# Substitutions in a nanobody against UPF0352 protein SAMN02745724_03613

The target is UPF0352 protein SAMN02745724_03613 from Alteromonadales.

Target sequence: MPILSKYTNKEVETIIDELIGVLSKHKAPVDLSLMCLGNAITHIVKEHVPEPQRAELTKNFANVLTQSVK

Starting nanobody, numbered sequentially along the chain: QVQLQESGGGLEQPGGSLRLSCATSGVTGWILAIGWYRQAPGKQRELVATFVSYYEIEYADFVEGRFTISRDNAKNTVYLQMNGLRPEDTAVYYCHADLFDFRRRRSDDYWGQGTQVTVSS

Structure prediction before any mutation:
């Protein structure tokens, strides 16, 4: 039984770099970038998270994001 | 600084119950997993029960429905309710968290100091 992080740092970093790279390729300014990312987050949450848990999950996500950008 | 503090361990008879608590503090990252592992003398640390996302739970097969993980977000505390205790449940129980830091783009594992559970027969 291993004690392992759910995802490797390399795997996560690769995905993050590709996401940012798409926005950079399109030269998306901040407002367009946030529009696209916000819609993508909305889609993923609605597709995968059962409705009763969506509000608390997204509140927690927003709190973590707020702290991370300070 | 992230801190995990376990409590609630002790000595119990077979068939008895204990409730473990893990108080968390300093958690500012995204929780990928939070839950309980155990380690018996001479054995490797093994998963007992964990939240693997905000709403999904994973239990080890040996739990066989006897343990229930729960959380109280207002108290920043994760619980392990242990019923039907057996001598083979004797171990040090550790609180574990896997936290992702949005700023650093990495996750790290965090462990408590452990709480001893002893089930005598």
């Amino acid at each position: 039984m291993p004690i392992l992080s759910k995802y490797t740092n390399k795997e996560v970093e690769t995905i993050i770099d590709e996401l940012i790279g798409v926005l950079s390729k399109h030269k998306a300014p901040v407002d367009l970038s946030l529009m696209c990312l916000g819609n993508a987050i909305t889609h993923i949450v609605k597709e995968h998270v059962p409705e009763p848990q969506r509000a608390e999950l997204t509140k927690n996500f927003a709190n973590v994001l707020t702290q991370s950008v300070k | 600084q992230v801190q995990l503090q376990e409590s609630g361990g002790g000595l119990e008879q077979p068939g008895g119950s204990l409730r473990l608590s893990c108080a968390t503090s300093g958690v500012t990252g995204w929780i990928l997993a939070i839950g309980w592992y155990r380690q018996a003398p001479g054995k490797q640390r093994e998963l007992v029960a964990t939240f693997v996302s905000y709403y999904e739970i994973e239990y080890a097969d040996f739990v066989e429905g006897r343990f229930t993980i729960s959380r109280d977000n207002a108290k920043n505390t994760v619980y392990l309710q242990m019923n039907g205790l057996r001598p083979e449940d004797t171990a040090v129980y550790y609180c574990h968290a896997d936290l992702f830091d949005f700023r650093r783009r990495r996750s790290d594992d965090y462990w408590g100091q452990g709480t001893q559970v002893t089930v005598s027969s």

All structures and binding outcomes here are computed predictions, untested by experiment.

## Step 1: Ala33 and Ser107 to Leu

Relative to the starting design, leucine in place of both Ala33 and Ser107 strengthens the predicted association with the target.

In the binder's CDR1, Ala33 has no lasting contact, whereas Leu33 reaches target Leu4, Ser5 and Lys6. In CDR3, Leu107 gives up serine's hydrogen bond to target Ser5 but lies along target Tyr7, Thr8 and Asn9, keeping the backbone bond to the last. Fuller coverage of this target loop plausibly helps, though neither substitution is isolated. Both carry forward.

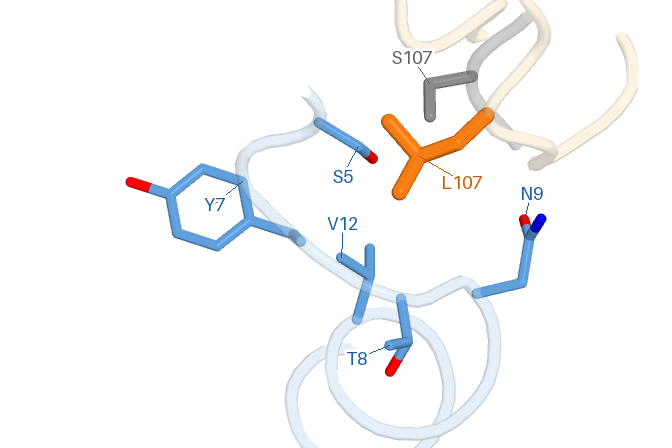
Leucine in place of Ser107 near target Ser5, Tyr7, Thr8 and Asn9, with the old side chain gray, the new one orange and target residues blue. Throughout, dashed lines are the polar contacts of just the one model drawn; the text counts only contacts that most of the models share.

## Step 2: Glu58 to Asp, Arg105 to Thr

For aspartate in place of Glu58 and threonine in place of Arg105, the predicted verdict is a greatly impaired binder.

Binder Arg105 rests against target Ile16 and forms a salt bridge with target Asp17. Short, neutral threonine loses the bridge and only grazes the surface. Glu58 has just a faint contact with target Leu4 to lose, so position 105 is the likelier cause. Neither substitution is kept.

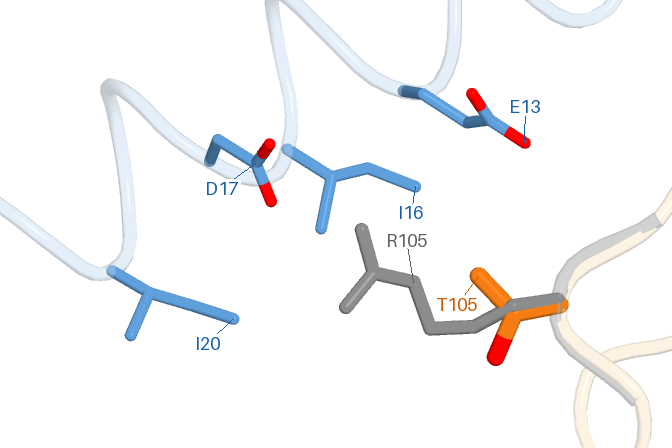
Threonine in place of Arg105, with target Glu13, Ile16, Asp17 and Ile20.

## Step 3: Tyr54 to Ser, Phe100 to Val

Relative to the running best, serine in place of Tyr54 and valine in place of Phe100 make the modelled interaction much weaker.

In CDR2, Tyr54 covers target Glu56 and Leu57, while Phe100 in CDR3 covers target Val12 and Ile16. The smaller replacements hold neither helical patch, and the binder shifts position. Lost aromatic surface probably explains the drop, and the pair is discarded.

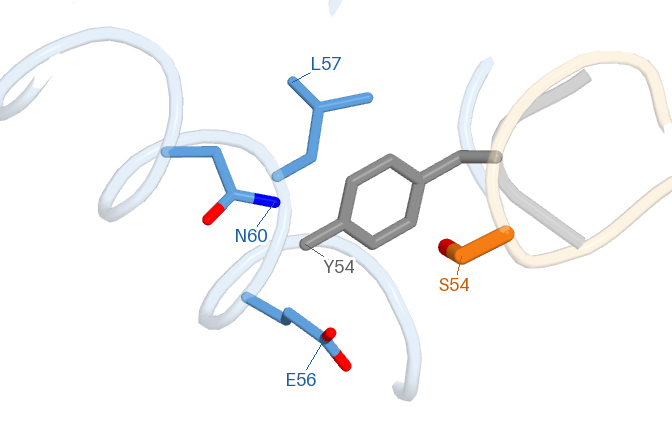
Serine in place of Tyr54, with target Glu56, Leu57 and Asn60.

## Step 4: Ser53 to Asn, Phe102 to Thr

Asparagine in place of Ser53 and threonine in place of Phe102 are predicted to reduce affinity sharply compared with the running best.

Binder Asn53 gains a hydrogen bond to target Lys6. However, Phe102 in CDR3 sits against target Phe61, Val64 and Ser68, and threonine merely brushes the last of these. A new polar contact apparently cannot make up for uncovering a largely hydrophobic patch. The running best stands.

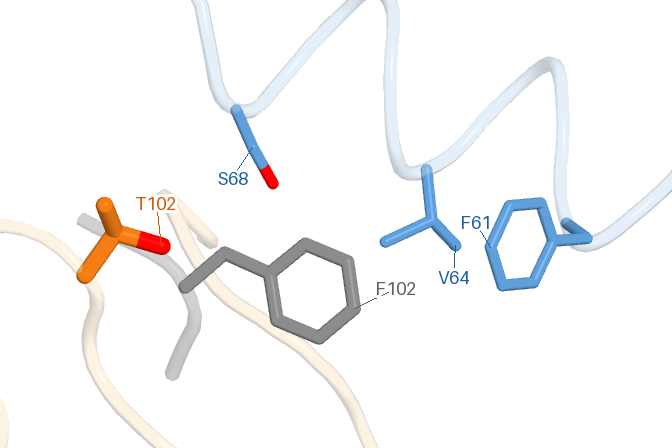
Threonine in place of Phe102, with target Phe61, Val64 and Ser68.

## Step 5: Ser53 to Thr, Glu58 to Arg

Threonine in place of Ser53 and arginine in place of Glu58 leave the predicted association about level with the running best.

Binder Thr53 skims target Lys6 just as serine does, and Arg58 turns a marginal contact with target Leu4 into proper packing. These CDR2 positions seem tolerant, even of a charge reversal at 58, but the pair is not adopted.

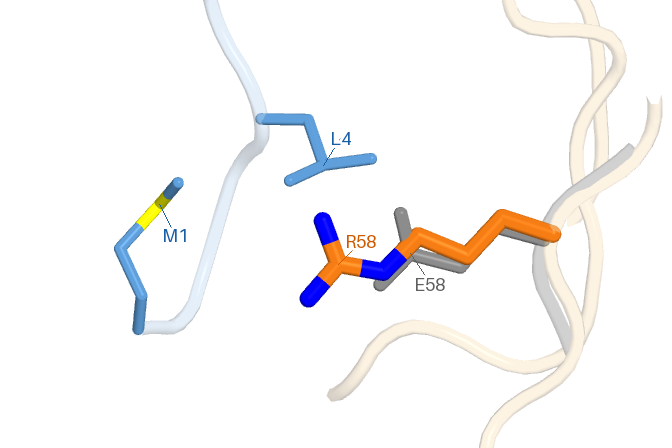
Arginine in place of Glu58, with target Met1 and Leu4.

## Step 6: Tyr55 to Phe, Phe100 to Leu

With phenylalanine in place of Tyr55 and leucine in place of Phe100, the computed verdict is a much poorer binder.

Binder position 55 keeps target Gln53 and trades target Pro50 for Val49 and Leu57. Leu100 still meets target Val12 but misses Ile16, while binder Leu107 loses its packing against target Thr8 and Asn9. Hydrophobicity alone may be insufficient at 100, although the missing hydroxyl at 55 could also matter. Both are dropped.

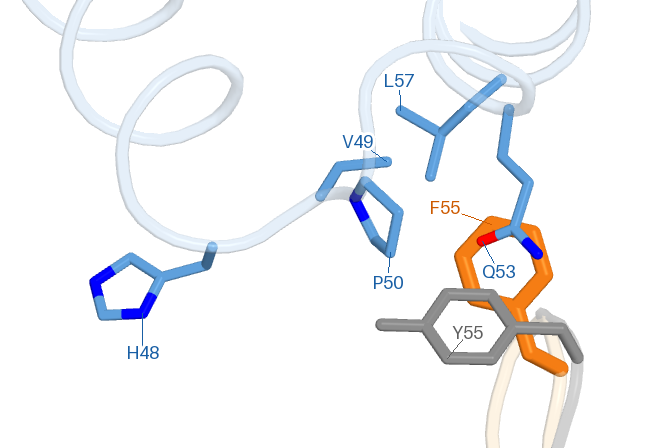
Phenylalanine in place of Tyr55, with target Val49, Pro50, Gln53 and Leu57.

## Step 7: Phe102 to Val, Arg105 to Gly

Against the running best, valine in place of Phe102 and glycine in place of Arg105 make the predicted interaction far weaker.

The variant cannot be placed reliably, so its contacts are unknown. It lacks both the ring that covers target Phe61 and Val64 and the charge that pairs with target Asp17, which plausibly leaves CDR3 poorly anchored. It is set aside.

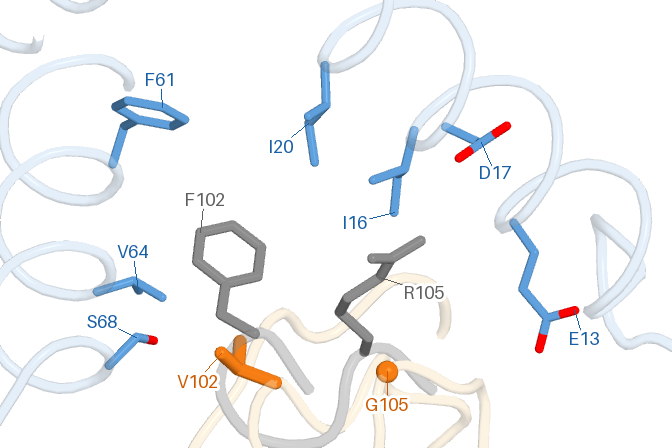
Valine in place of Phe102 and glycine in place of Arg105, with target Ile16, Asp17, Phe61 and Val64.

## Step 8: Gly29 to Ala, Phe102 to Leu

Alanine in place of Gly29 and leucine in place of Phe102 are expected to lower affinity greatly.

Binder position 29 grazes target Val64 either way. Leu102 retains target Ser68 but loses Phe61 and Val64, and binder Trp30 slides from target Leu57 and Asn60 toward Val64 and Leu65. Since leucine is also hydrophobic, the patch may need phenylalanine's size and flat shape. Neither substitution carries forward.

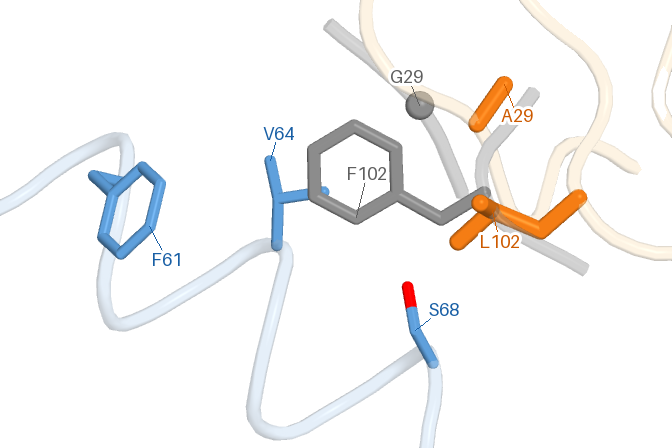
Leucine in place of Phe102 and alanine in place of Gly29, with target Phe61, Val64 and Ser68.

## Step 9: Tyr55 to Phe, Phe100 to Lys

Relative to the running best, phenylalanine in place of Tyr55 and lysine in place of Phe100 severely weaken the computed association.

No trustworthy bound arrangement emerges. Lysine would bring a charge to the nonpolar surface of target Val12 and Ile16, a likely mismatch. Phe55 is present here as in step 6, however, so its share remains unresolved. The running best is unchanged.

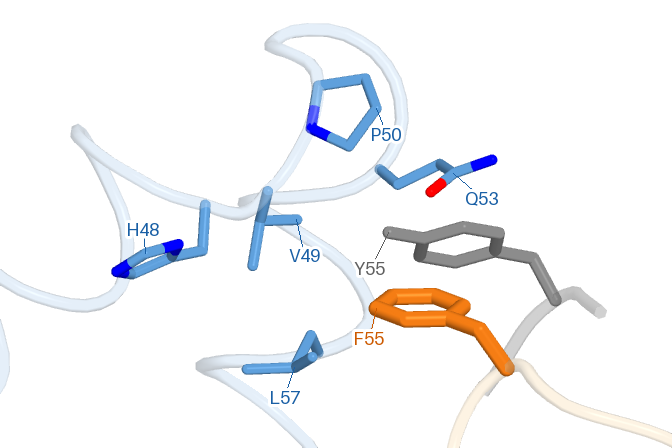
Phenylalanine in place of Tyr55, with target His48, Val49, Pro50, Gln53 and Leu57.

## Step 10: Phe102 and Arg103 to His

For histidine in place of both Phe102 and Arg103, the prediction is a heavily impaired binder.

Binder Arg103 hydrogen-bonds to the backbone of target Gln67 and Ser68, beside the patch under Phe102. Neither histidine keeps a stable contact, and the binding position shifts. Histidine is probably too polar for one role or too short for the other. Both are rejected.

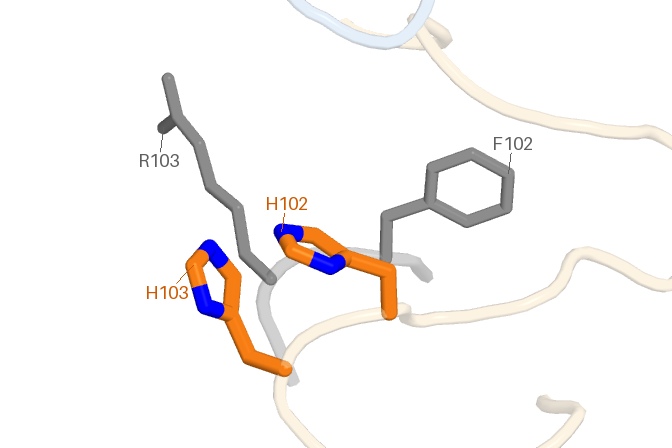
Histidine in place of Phe102 and Arg103, with the old binder laid onto the new pose and no target residue near enough to draw.

## Step 11: Trp30 to Thr, Arg106 to Asn

Threonine in place of Trp30 and asparagine in place of Arg106 make the modelled interaction much weaker than that of the running best.

In CDR1, Trp30 spans target Leu57, Asn60 and Phe61, none of which threonine holds. Binder Asn106 gains a hydrogen bond to target Asn9, but losing the broad indole ring seems to outweigh it. The pair is not kept.

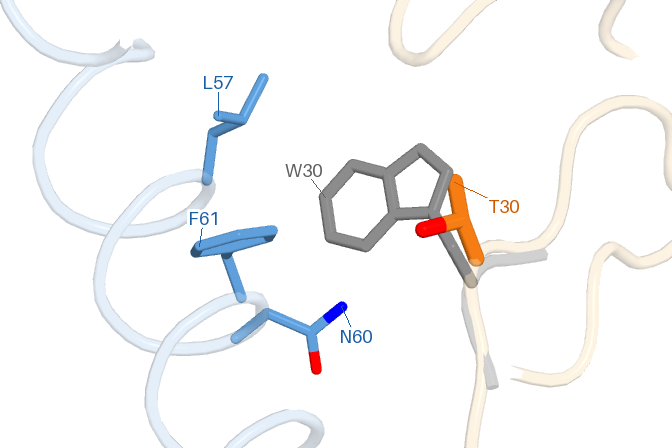
Threonine in place of Trp30, with target Leu57, Asn60 and Phe61.

## Step 12: Tyr54 to Thr, Arg103 to Leu

Threonine in place of Tyr54 and leucine in place of Arg103 are predicted to cut affinity steeply.

Binder Thr54 loses target Glu56 and scarcely reaches Leu57. Leucine's side chain cannot donate arginine's hydrogen bonds to the backbone of target Gln67 and Ser68. Either loss could account for the result, and the running best stays.

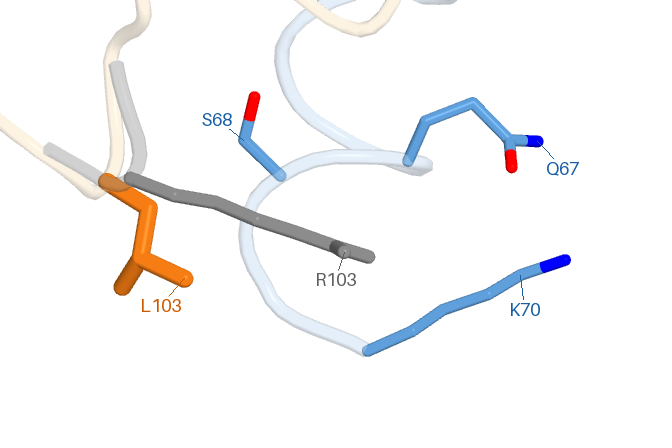
Leucine in place of Arg103, with target Gln67, Ser68 and Lys70.

## Step 13: Gly29 to Trp, Leu33 to Glu

Relative to the running best, tryptophan in place of Gly29 and glutamate in place of Leu33 strengthen the predicted association.

Their own contacts do not explain this: Trp29 only brushes target Val64, and Glu33 gives up leucine's packing against target Leu4, Ser5 and Lys6. Nearby, binder Val27 and Thr28 gain target Gln67, and Thr28 also meets target Ser68, so CDR1 may settle more favorably. Both substitutions carry forward.

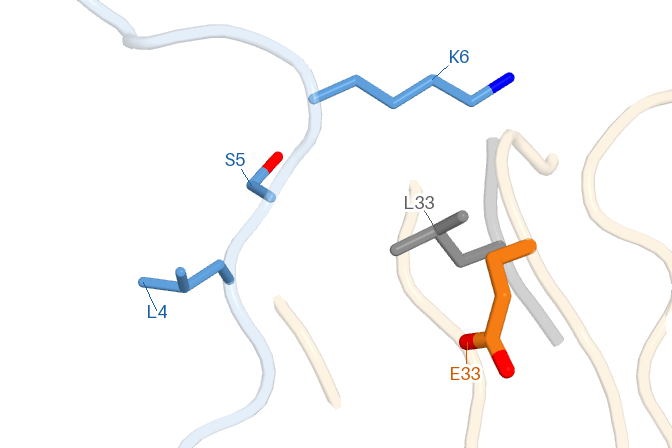
Glutamate in place of Leu33, with target Leu4, Ser5 and Lys6.

## Step 14: Tyr54 to Lys, Arg105 to Thr

With lysine in place of Tyr54 and threonine in place of Arg105, the computed verdict is a binder far poorer than the new running best.

Beforehand, Tyr54 lies across target Glu56, Leu57 and Asn60, and Arg105 forms salt bridges with target Glu13 and Asp17. The variant's placement is uncertain, but removing both the ring and the bridges is a plausible cause. It is discarded.

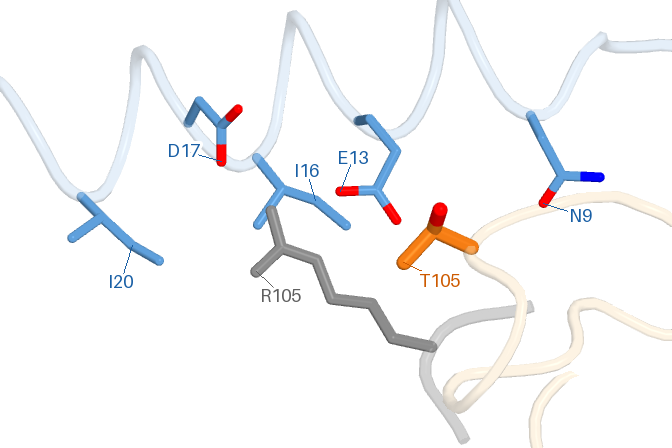
Threonine in place of Arg105, with the variant laid onto the earlier design's pose beside target Glu13, Ile16 and Asp17.

## Step 15: Tyr54 to Phe, Asp109 to Arg

Relative to the running best, phenylalanine in place of Tyr54 and arginine in place of Asp109 make the predicted interaction stronger.

Phe54 loses tyrosine's hydrogen bond to the backbone of target Glu56 but still covers target Glu56, Leu57 and Asn60, suggesting that the ring matters more than the hydroxyl. In CDR3, Asp109 has no steady partner, whereas the longer Arg109 hydrogen-bonds to the backbone of target Ile3. The credit cannot be divided, and both are kept.

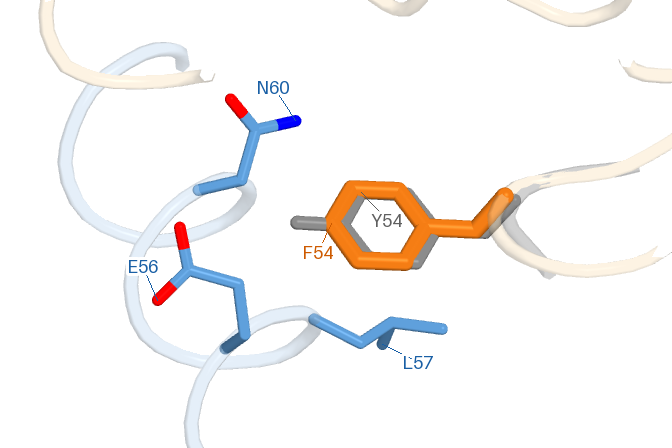
Phenylalanine in place of Tyr54, with target Glu56, Leu57 and Asn60.

## Step 16: Phe102 to Val, Arg105 to Lys

Valine in place of Phe102 and lysine in place of Arg105 are expected to reduce affinity greatly compared with the running best.

Val102 meets target Ser68 instead of Phe61 and Val64, and binder Trp30 again leaves target Leu57 and Asn60. Lys105 holds neither target Ile16 nor the bridge to Asp17, so positive charge alone seems unable to reproduce arginine's contacts. Both are dropped.

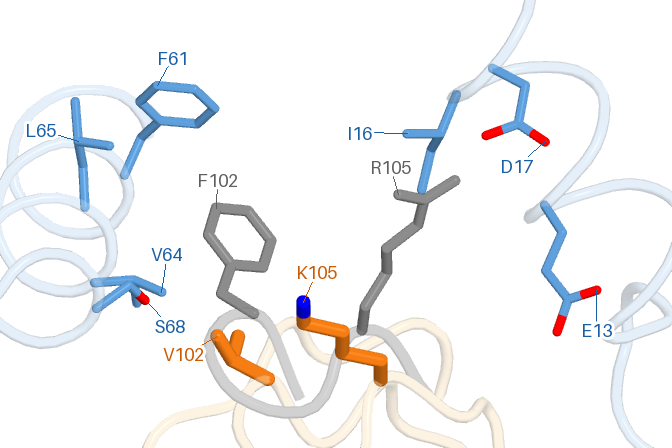
Valine in place of Phe102 and lysine in place of Arg105, with target Ile16, Asp17, Phe61, Val64 and Ser68.

## Step 17: Leu32 to Pro, Val52 to Leu

Proline in place of Leu32 and leucine in place of Val52 weaken the modelled association relative to the running best.

Binder Leu32 leans on target Tyr7, which proline only skims, and proline may also constrain CDR1. Position 52 keeps its backbone hydrogen bond to target Lys6, though its extra bulk cannot be ruled out as a cause. Neither is retained.

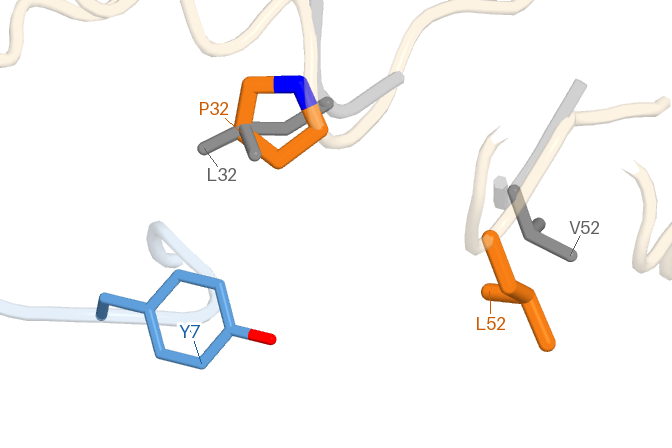
Proline in place of Leu32 and leucine in place of Val52, with target Tyr7.

## Step 18: Val27 to Leu, Glu33 to Met

For leucine in place of Val27 and methionine in place of Glu33, the predicted verdict is a severely impaired binder.

Leu27 loses valine's contact with target Gln67, while Met33 gains one with target Lys6. These modest changes do not explain so large a drop, although an altered CDR1 shape might. The pair is not adopted.

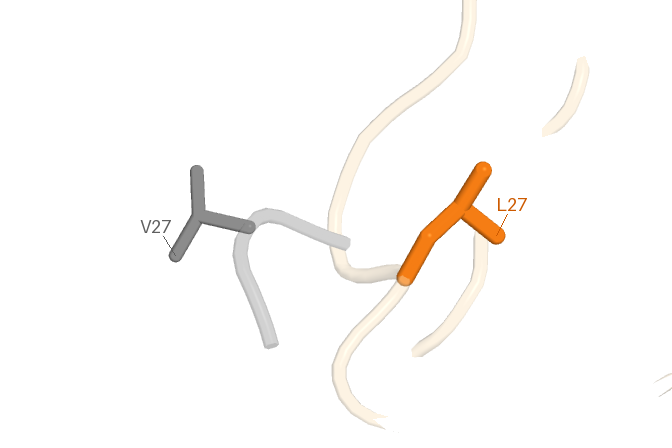
Leucine in place of Val27, with the old binder laid onto the new pose and no target residue near enough to draw.

## The final design and what the target wants

The overall best comes from step 15 and is predicted to bind far better than the start. It carries Trp29, Glu33, Phe54, Leu107 and Arg109.

Final sequence: QVQLQESGGGLEQPGGSLRLSCATSGVTWWILEIGWYRQAPGKQRELVATFVSFYEIEYADFVEGRFTISRDNAKNTVYLQMNGLRPEDTAVYYCHADLFDFRRRRLDRYWGQGTQVTVSS

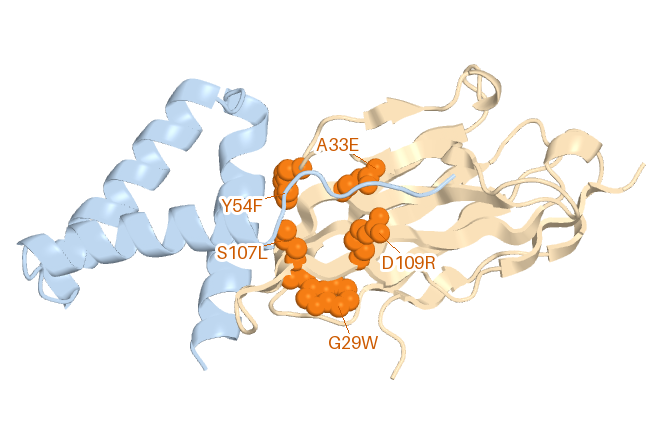
The final complex, with the target pale blue, the binder pale orange and side chains that differ from the start as orange spheres.

Because substitutions come in pairs, single-position preferences are inferences. On the target's helices, the predictions favor aromatic binder residues: Trp30 on target Leu57, Asn60 and Phe61; phenylalanine or tyrosine at 54 on target Glu56 and Leu57; Phe100 on target Val12; and Phe102 on target Phe61 and Val64. They also favor arginine at 103 for the backbone of target Gln67, and at 105 for target Ile16 and Asp17.

Along the target's N-terminal loop, the favored design packs Leu32 and Leu107 against target Tyr7 and bonds Arg109 to the backbone of target Ile3. Binder position 33 needs no direct contact.

The predictions argue against small, aliphatic or polar replacements for these aromatics, against shortening Arg103 or Arg105, and for caution around Val27 and Leu32. An extra hydrogen bond elsewhere does not appear to repay a lost ring.